The target is tuliposide A-converting enzyme b2, amyloplastic, from Tulipa gesneriana.

Target sequence: ALDDEIELDLSPFLIIYKDGRIERLKGTTVIPACPEVATKDVIIDPATGVSVRLYLPNVVDLPSKKLPVLVYFHGGGFVIENTGSPNYHNYLTLLAAKSGLLIVSVNYRLAPEHPIPASFDDCMAGFNWVVSHSAGPAPEPWLARHGDLTQILISGDSAGGTVTHYVLLRADAGVIEGAALVHPYFLGSKRLENQTEEDFEFHEKLWRLSTPDTEGLDDPLINPLAPGAPSLAGLKCKRAVVFVAELDFLVERGRMYYDALVKSGWGGEAELVHQKGVGHVFHLSDYSGDVSVDMMAKMVAFLRGE

Starting binder sequence: SIEELMEEIIQLMEIVEEMRVVIYRMIRAVKKRSKGGDDEFAKRILKILEELFELNRELFQILKEVQAELERQQ

This is the structural model for those sequences.
């Protein structure tokens, strides 16, 4: 029977079987890139297979006009999704069109096959690959011709928000203009009042699956406010926005991150957008609701510096 | 067109993944309700749901093969 074969049940994400098999229940569908509609996949590290997906906005003004660049880190708890996942591909296609930015989404390796920090390393590699086009050879023609690498922003949702924070601490000063953390995946050892025991245990199991060497939920990689975590005053950008959703398990730790950032002595400008009546990453499946339209307007304004 | 077929295949793959999550949730719910093992109705339902789960796996694999073929035609 199926139940007798299960070692770890992390549905709806994945199931780990006693024989070691890993079954993802969702997040494995891939829309292929299509250059004729301005998307393109590029392998940036042949040894690991790590790649990026580039999105050119379908706004054509002049060939010589360069666009700000957004480096994007997708969600999925570090264990599912990819740059070609329909929700991400469709969302980023729309975001590129609405914002006018060139978007570079990082297709990082997933846990548990590649335990953390593999995904973080891959996202740093993707970010650094983009930055490298500003000094010396620029091997990717879309970045060379269309990217304004003096205007780099980064963003990520859920686990990608965790990565966004990670990159902000490690980037060179003056490289990142702004960062948008969308429903960031931050945990901690204390279960908060808005969190059920079942959901808390799910996320602890997911983190420990992803990061077998972790000391737990106060690991600075997943809890940026943990004792011993680097100061938020050290974030390497001029502007930050944190989106939190009222009905999201993660809402309060996103709010706590924003509050701590404001109080840290960080020299940049921070904004919090609290989204009422919606859940975790609702915007990836609903483009037309009032909160989704408002979010897109706020994101576009933020990315464009308006 | 090949492009229209590709869009439809991807939509089907998303639906199949959604179905997979629901089927799995139903299996867990029936097992939880019938813990102790001697409910013949629950055993029959579980057998049907587990067969459906396997058919879902097979369908997804077929759709992946169709997608790969469509990609070769582009």
């Amino acid at each position: 029977a199926l139940d007798d074969e299960i070692e770890l049940d992390l549905s709806p994400f994945l199931i780990i079987y006693k024989d070691g098999r890993i079954e993802r229940l969702k997040g494995t569908t891939v829309i292929p890139a299509c250059p004729e509609v301005a998307t393109k996949d590029v392998i940036i590290d042949p040894a690991t297979g790590v790649s990026v997906r580039l999105y050119l906005p379908n706004v054509v003004d002049l060939p010589s006009k360069k666009l700000p660049v957004l480096v994007y880190f997708h969600g999925g708890g570090f264990v599912i999704e990819n740059t070609g996942s329909p929700n991400y591909h469709n969302y980023l296609t729309l975001l590129a069109a609405k914002s006018g930015l060139l978007i570079v989404s990082v297709n990082y390796r997933l846990a548990p096959e590649h335990p953390i920090p593999a995904s973080f390393d891959d996202c740093m590699a993707g970010f650094n690959w983009v930055v490298s086009h500003s000094a010396g050879p620029a091997p990717e023609p879309w970045l060379a011709r269309h990217g304004d690498l003096t205007q780099i922003l980064i963003s990520g949702d859920s686990a990608g928000g965790t990565v966004t924070h990670y990159v902000l601490l490690r980037a060179d000063a003056g490289v990142i203009e702004g960062a948008a953390l969308v429903h960031p995946y931050f945990l901690g050892s204390k279960r908060l009042e808005n969190q059920t025991e079942e959901d808390f245990e799910f996320h602890e199991k997911l983190w420990r699956l992803s990061t077998p060497d972790t000391e737990g939920l106060d690991d600075p990689l997943i809890n940026p406010l943990a004792p011993g975590a680097p100061s938020l005053a050290g974030l390497k950008c001029k502007r930050a926005v944190v989106f939190v959703a009222e009905l999201d398990f993660l809402v309060e730790r996103g709010r706590m991150y924003y509050d701590a950032l404001v109080k840290s002595g960080w020299g940049g400008e921070a904004e919090l957008v609290h989204q009422k009546g919606v859940g975790h990453v609702f915007h990836l499946s609903d483009y037309s609701g009032d909160v989704s339209v408002d979010m897109m307007a706020k994101m576009v304004a933020f990315l464009r510096g308006e | 067109s090949i492009e229209e077929l590709m869009e439809e295949i991807i939509q089907l793959m998303e639906i199949v993944e959604e179905m997979r999550v629901v089927i799995y949730r139903m299996i867990r719910a029936v097992k939880k309700r019938s813990k102790g093992g001697d409910d013949e109705f629950a055993k029959r339902i579980l057998k049907i749901l587990e067969e459906l789960f396997e058919l879902n796996r097979e369908l997804f694999q077929i759709l992946k093969e169709v997608q790969a073929e469509l990609e070769r035609q582009q």

All structures and binding effects described here come from computation, and none has been measured.

Problem: What does E3W/I10T/Y24F do in the first helix of the starting binder?

Solution: Predicted affinity increases, and this becomes the running best. Trp3 reaches target Cys34, where Glu3 had no lasting contact. Thr10 keeps the contact Ile10 made with target Ile31 and adds Pro86. Phe24 gives up tyrosine's hydrogen bond to target Asp9 but stays nestled among Leu2, Ile6, Asp9, Ser11, Ile15 and Leu25. This largely greasy patch plausibly suits a plain ring, though the three mutations share the credit.

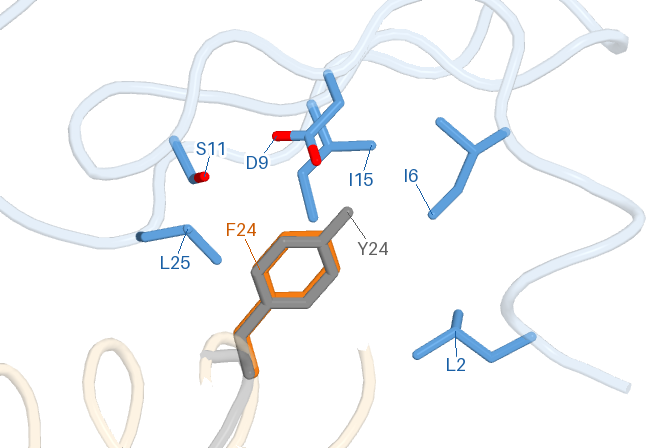
Y24F beside target Leu2, Ile6, Asp9, Ser11, Ile15 and Leu25, with the old side chain gray, the new one orange and target residues blue. Each close-up shows one of several predicted models, with close polar atoms joined by dashes; the text goes by what most predictions agree on, which may be fewer bonds.

Problem: How does the running best respond to F24L/F53G, one mutation in each helix?

Solution: The predicted effect is strongly negative, and the pair is dropped. No reliable bound structure emerges. Both binder rings lay against target Leu2 and Leu25, with Phe53 also meeting Glu23. Shrinking one and removing the other probably leaves those leucines poorly covered.

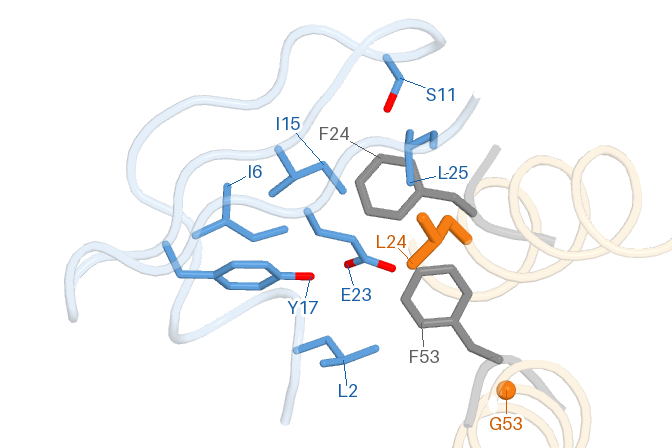
F24L/F53G with target Leu2, Ile6, Ile15, Glu23 and Leu25.

Problem: What follows from E17Q/R20W, midway along the first helix?

Solution: It comes out far behind in the prediction, with no dependable placement on the target. Binder Glu17 hydrogen-bonded to the target's Gly27–Thr29 loop, and binder Arg20 to the backbone of Arg24 and Leu25. Glutamine can still form hydrogen bonds, but rigid tryptophan cannot copy arginine's flexible reach, which may be the greater loss.

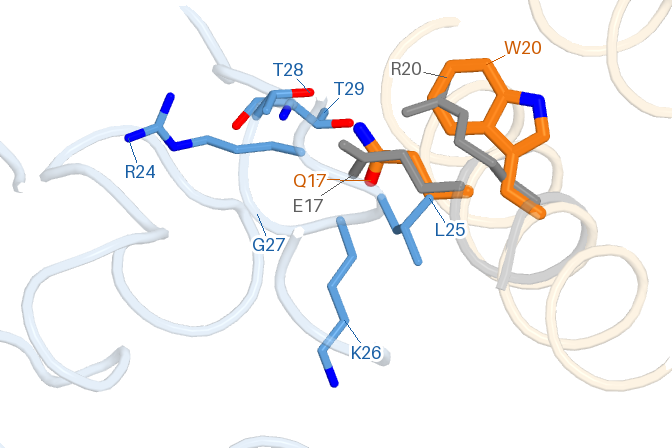
E17Q/R20W, laid onto the earlier design's pose, with target Arg24 through Thr29.

Problem: How does E17S/R28K/K31L fare in the same helix?

Solution: It is predicted to be very damaging, and its binding mode is uncertain. Binder Arg28 formed salt bridges with target Asp3 and Asp9, and binder Lys31 rested against Asp3. Lysine keeps the charge at 28, leucine removes it at 31, and serine shortens the reach from 17 toward the target loop. No single cause can be picked out.

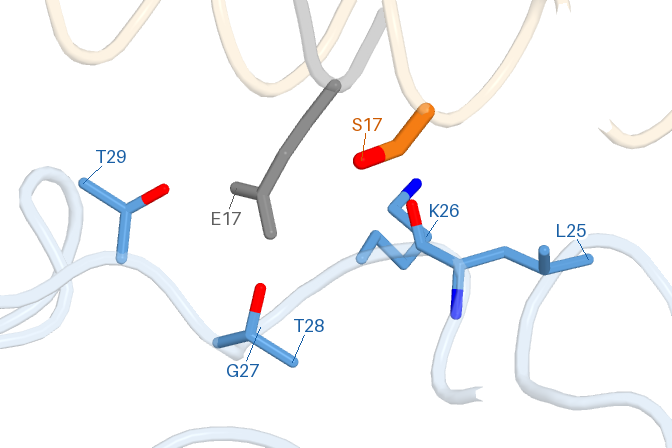
E17S beside target Leu25 through Thr29.

Problem: What is the effect of R20I/V21M in the first helix with E50H in the second?

Solution: Predicted affinity decreases sharply, and the model cannot settle on a complex. Isoleucine cannot make binder Arg20's hydrogen bonds to the target backbone. Methionine may crowd the spot Val21 filled against target Pro12, Leu25 and Lys26, and histidine may not reproduce Glu50's hydrogen bond to the backbone of target Leu2.

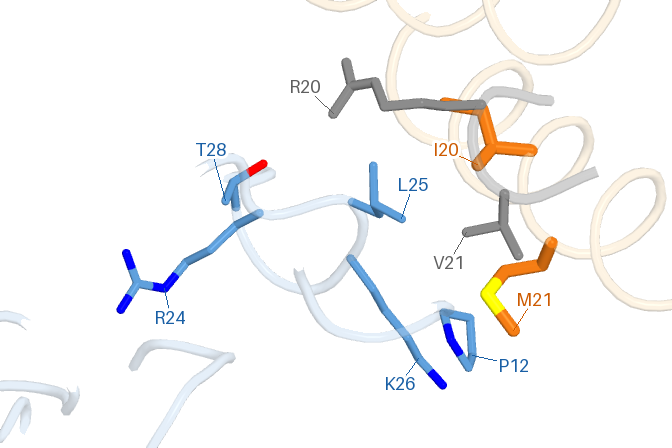
R20I/V21M with target Pro12, Arg24, Leu25, Lys26 and Thr28.

Problem: Where does E17R/I27S/F53L, spanning both helices, leave the design?

Solution: It is computed to be highly unfavorable, with no trustworthy docked arrangement, so the first round's design remains the running best. Binder Ile27 and Phe53 both touched target Leu2, and their smaller replacements offer it less hydrophobic surface. Arg17 also puts a positive charge where glutamate lay against target Lys26. Either could contribute.

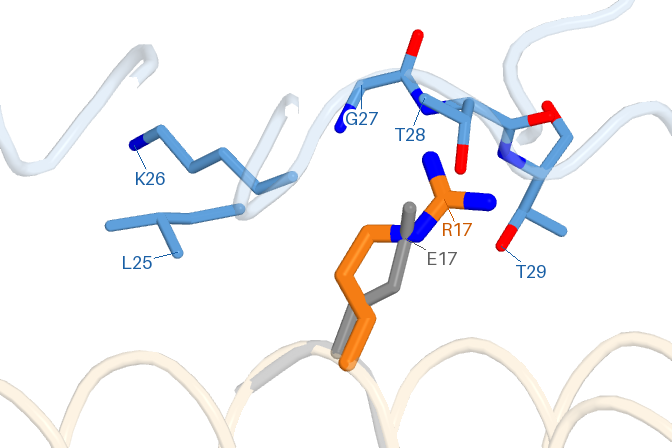
E17R, laid onto the earlier design's pose, beside target Leu25 through Thr29.

Problem: What happens with M6I in the first helix and F60Y/E71A in the second?

Solution: The predicted effect is positive, and all three are carried into the new running best. Binder Phe60 only grazed target Thr28 and Thr29, whereas Tyr60 hydrogen-bonds to both and to the Thr29 backbone. Ile6 and Ala71 keep their predecessors' contact with target Pro32, which binder Trp3 now joins. A hydroxyl facing a polar loop is an appealing explanation, but it is not tested alone.

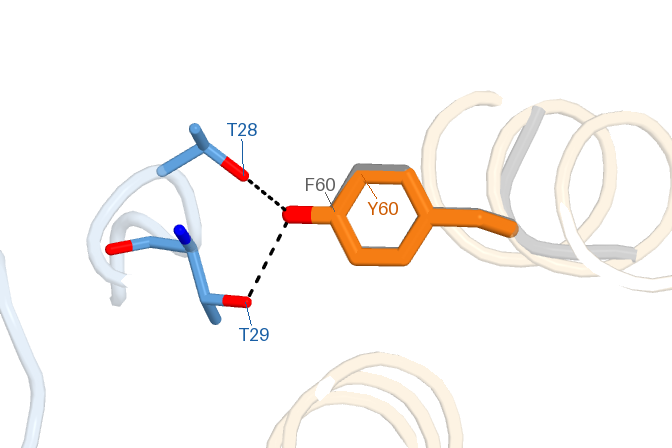
F60Y beside target Thr28 and Thr29.

Problem: What does E14A/I27M/R28Q change along the first helix?

Solution: It is predicted to be tolerated, with no real gain, and is not kept. Ala14 loses glutamate's contact with target Pro86, Met27 leaves Leu2, and Gln28 forfeits the salt bridges to Asp3 and Asp9. Binder Trp3 picks up target Val37. The contacts do not explain why these losses cost so little, but Arg28's bridges appear dispensable.

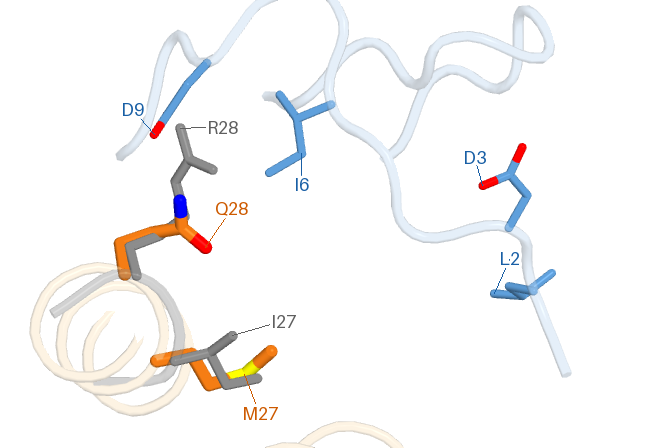
I27M/R28Q with target Leu2, Asp3, Ile6 and Asp9.

Problem: What comes of F24L/F53W, a smaller side chain in the first helix and a larger one in the second?

Solution: The pair comes out behind in the prediction. Leu24 only skims the patch that Phe24 filled. Trp53 keeps target Leu2 and Leu25 and trades Glu23 for Ile15, while binder Arg20 loses its hydrogen bond to the Leu25 backbone. Extra bulk at 53 apparently does not replace a ring at 24.

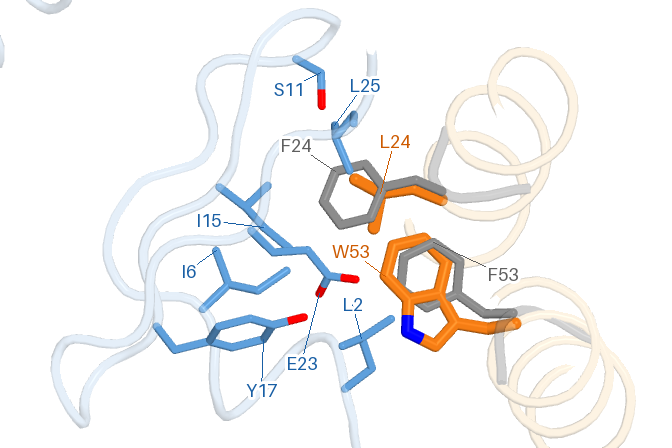
F24L/F53W with target Leu2, Ile6, Ile15, Glu23 and Leu25.

Problem: How do the branched side chains of V21I/F24V perform in the first helix?

Solution: Predicted affinity decreases. Of Phe24's partners on the target, Val24 retains only Leu25. Ile21 still meets target Pro12 and Lys26 but loses Leu25, and binder Arg28 loses its salt bridge to Asp3. Valine is probably too short to span the hydrophobic patch.

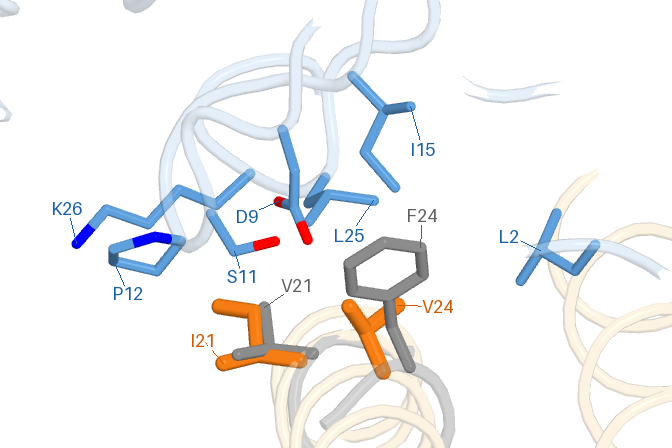
V21I/F24V with target Leu2, Asp9, Pro12, Ile15, Leu25 and Lys26.

Problem: What results from I27V/R28Y in the first helix plus Q74L at the binder's tail?

Solution: The set is computed to be unfavorable. Val27 hardly reaches target Leu2, and Tyr28 finds no stable partner where arginine engaged Asp3, Ile6 and Asp9. Leu74 gains target Cys34 and binder Lys31 bridges to Asp3, but binder Arg20 and Phe53 lose interactions with Leu25. Since glutamine was tolerated at 28, this looser fit is a likelier cause than lost charge.

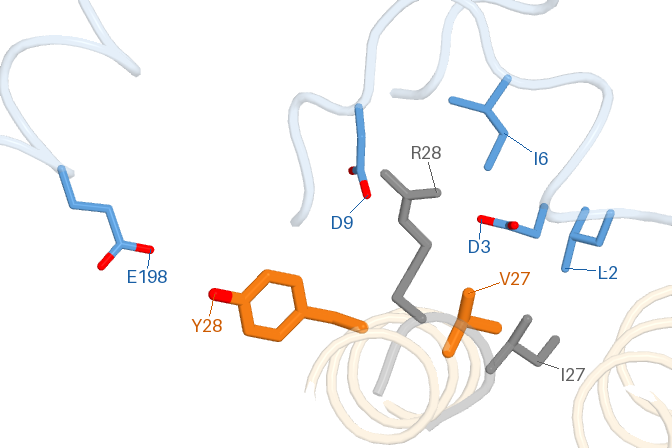
I27V/R28Y with target Leu2, Asp3, Ile6 and Asp9.

Problem: What about E17D/R28M in the first helix with Q74M at the tail?

Solution: The predicted effect is neutral, and the running best stands. The shorter Asp17 stays against target Lys26 but loses glutamate's hydrogen bonds to the Gly27–Thr29 loop. Met28 trades salt bridges for simple contact with target Asp3 and Ile6, and Met74 merely brushes Ala33. Neither set of lost polar interactions seems essential.

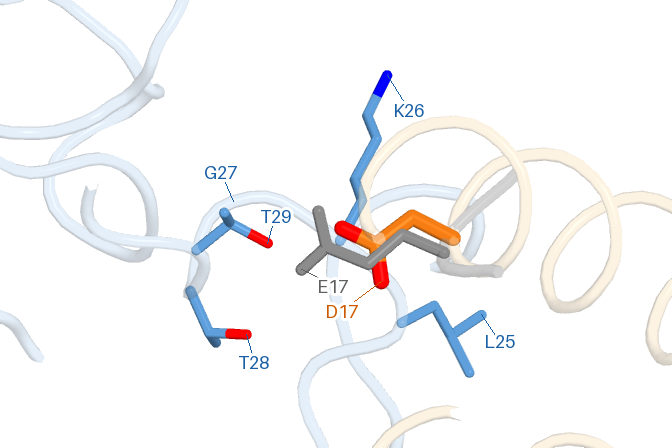
E17D beside target Leu25 through Thr29.

Problem: How does E7P/R25S in the first helix, with F53E in the second, turn out?

Solution: Predicted affinity decreases steeply. Glu53 replaces a ring that covered target Leu2 and Leu25 with a negative charge close to target Glu23, where repulsion is likely. Binder positions 7 and 25 were only marginally in contact, but proline can distort a helix, which may be why binder Trp3 loses target Ile31 and Pro32.

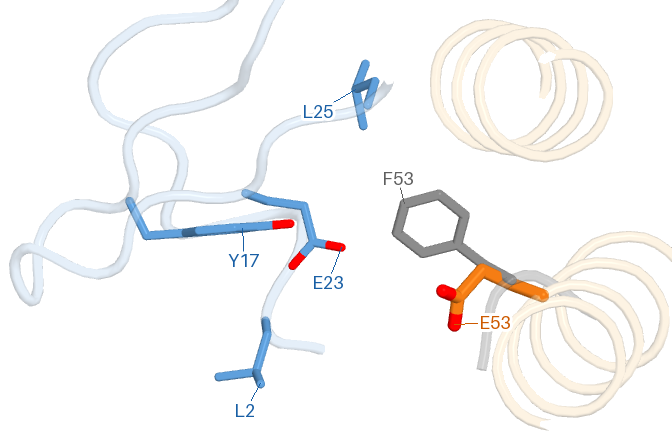
F53E with target Leu2, Tyr17, Glu23 and Leu25.

Problem: What does a tyrosine in each helix, E17Y/R57Y, do?

Solution: The predicted effect is severely negative, and no credible complex is found. Tyr57 cannot form the salt bridge that binder Arg57 made with target Glu23. At binder position 17, a large ring may be hard to fit against the target's Lys26–Thr29 stretch. The two effects cannot be separated.

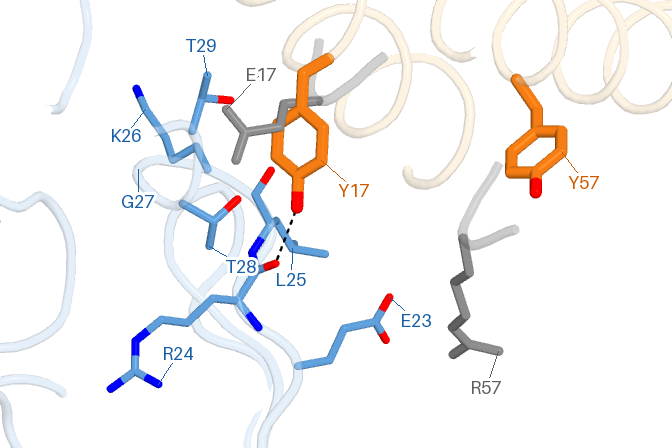
E17Y/R57Y with target Glu23 through Thr29.

Problem: How does W3I/R20I in the first helix fare together with A71F in the second?

Solution: It is predicted to be heavily damaging. Where Trp3 covered target Ile31, Pro32 and Cys34, Ile3 just brushes Cys34. Ile20 loses arginine's hydrogen bonds to the backbone of target Arg24 and Leu25, and binder Glu50 loses its bond to Leu2. Phe71 meets target Pro32, as alanine already did. The interface seems to loosen at several points at once.

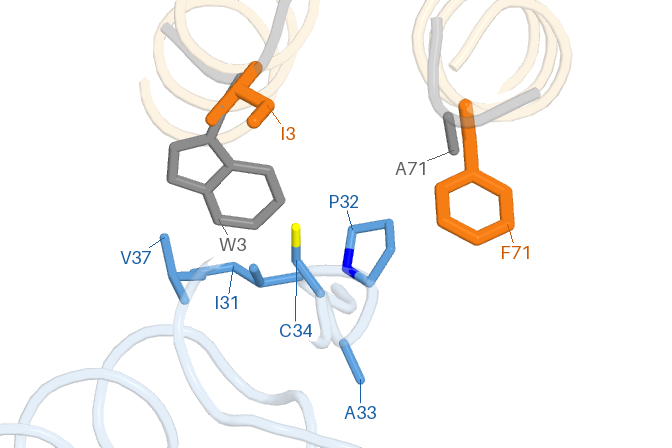
W3I/A71F with target Ile31, Pro32, Ala33, Cys34 and Val37.

Problem: What is the result of E17V/K31G in the first helix?

Solution: It comes out ahead in the prediction and becomes the running best. Val17 keeps the contact with target Lys26 but none of glutamate's hydrogen bonds, and binder Glu14 now bonds to Thr29. Gly31 gives up lysine's contact with target Asp3 and salt bridge to Asp4, while binder Lys35 now bridges to both. Neighbors thus seem to take over the polar work, although binder Arg20, Val21 and Phe24 each lose an interaction and the contacts do not fully explain the gain.

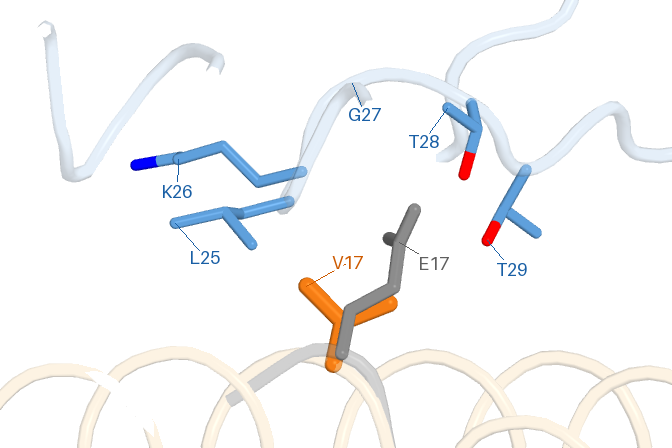
E17V beside target Leu25 through Thr29.

Problem: How does E14Q/F24L/K35H, all in the first helix, compare with the running best?

Solution: It falls far behind in the prediction, without a convincing bound structure, and is dropped. Leucine again removes the ring that covered target Ile6, Ile15 and Leu25. Mostly uncharged histidine is a poor substitute for Lys35 beside target Asp3 and Asp4, and glutamine may alter Glu14's hydrogen bond to Thr29. Any of these could matter.

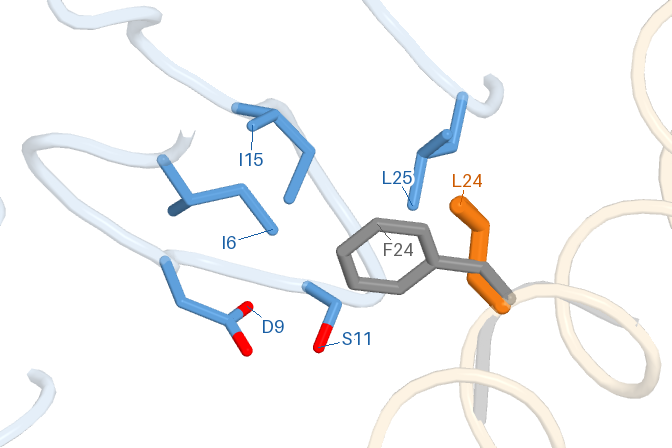
F24L, laid onto the earlier design's pose, with target Ile6, Asp9, Ser11, Ile15 and Leu25.

The best design overall carries E3W/M6I/I10T/E17V/Y24F/K31G/F60Y/E71A. It comes out far ahead of the start in the prediction, and its interface is modelled with confidence.

Final binder sequence: SIWELIEEITQLMEIVVEMRVVIFRMIRAVGKRSKGGDDEFAKRILKILEELFELNRELYQILKEVQAELARQQ

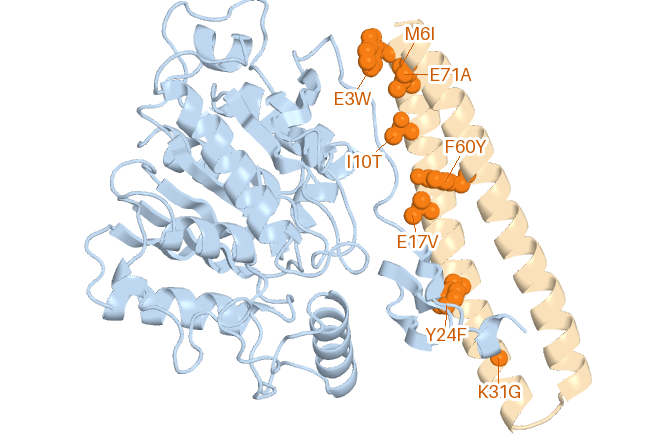
The whole final complex, with the target pale blue, the binder pale orange and side chains that differ from the start as orange spheres.

The predictions favor phenylalanines at binder positions 24 and 53, over the hydrophobic patch of target Leu2, Ile6, Ile15 and Leu25. They also favor Arg20 for hydrogen bonding to the target backbone at Leu25, and Arg57 opposite target Glu23. Along the target's loop, the preferred set is Tyr60 and Glu14 bonding at Thr28 or Thr29, compact Val17 against Lys26, and Trp3, Ile6 and Ala71 around Pro32. Lys35 supplies positive charge to target Asp3 and Asp4, while position 28 can do without its charge.

The predictions argue against aliphatic side chains at binder position 24, loss of the ring or an acid at 53, hydrophobic replacements for Arg20, bulky residues at 17 and proline within the first helix. Every round combines mutations, so each of these preferences is an inference.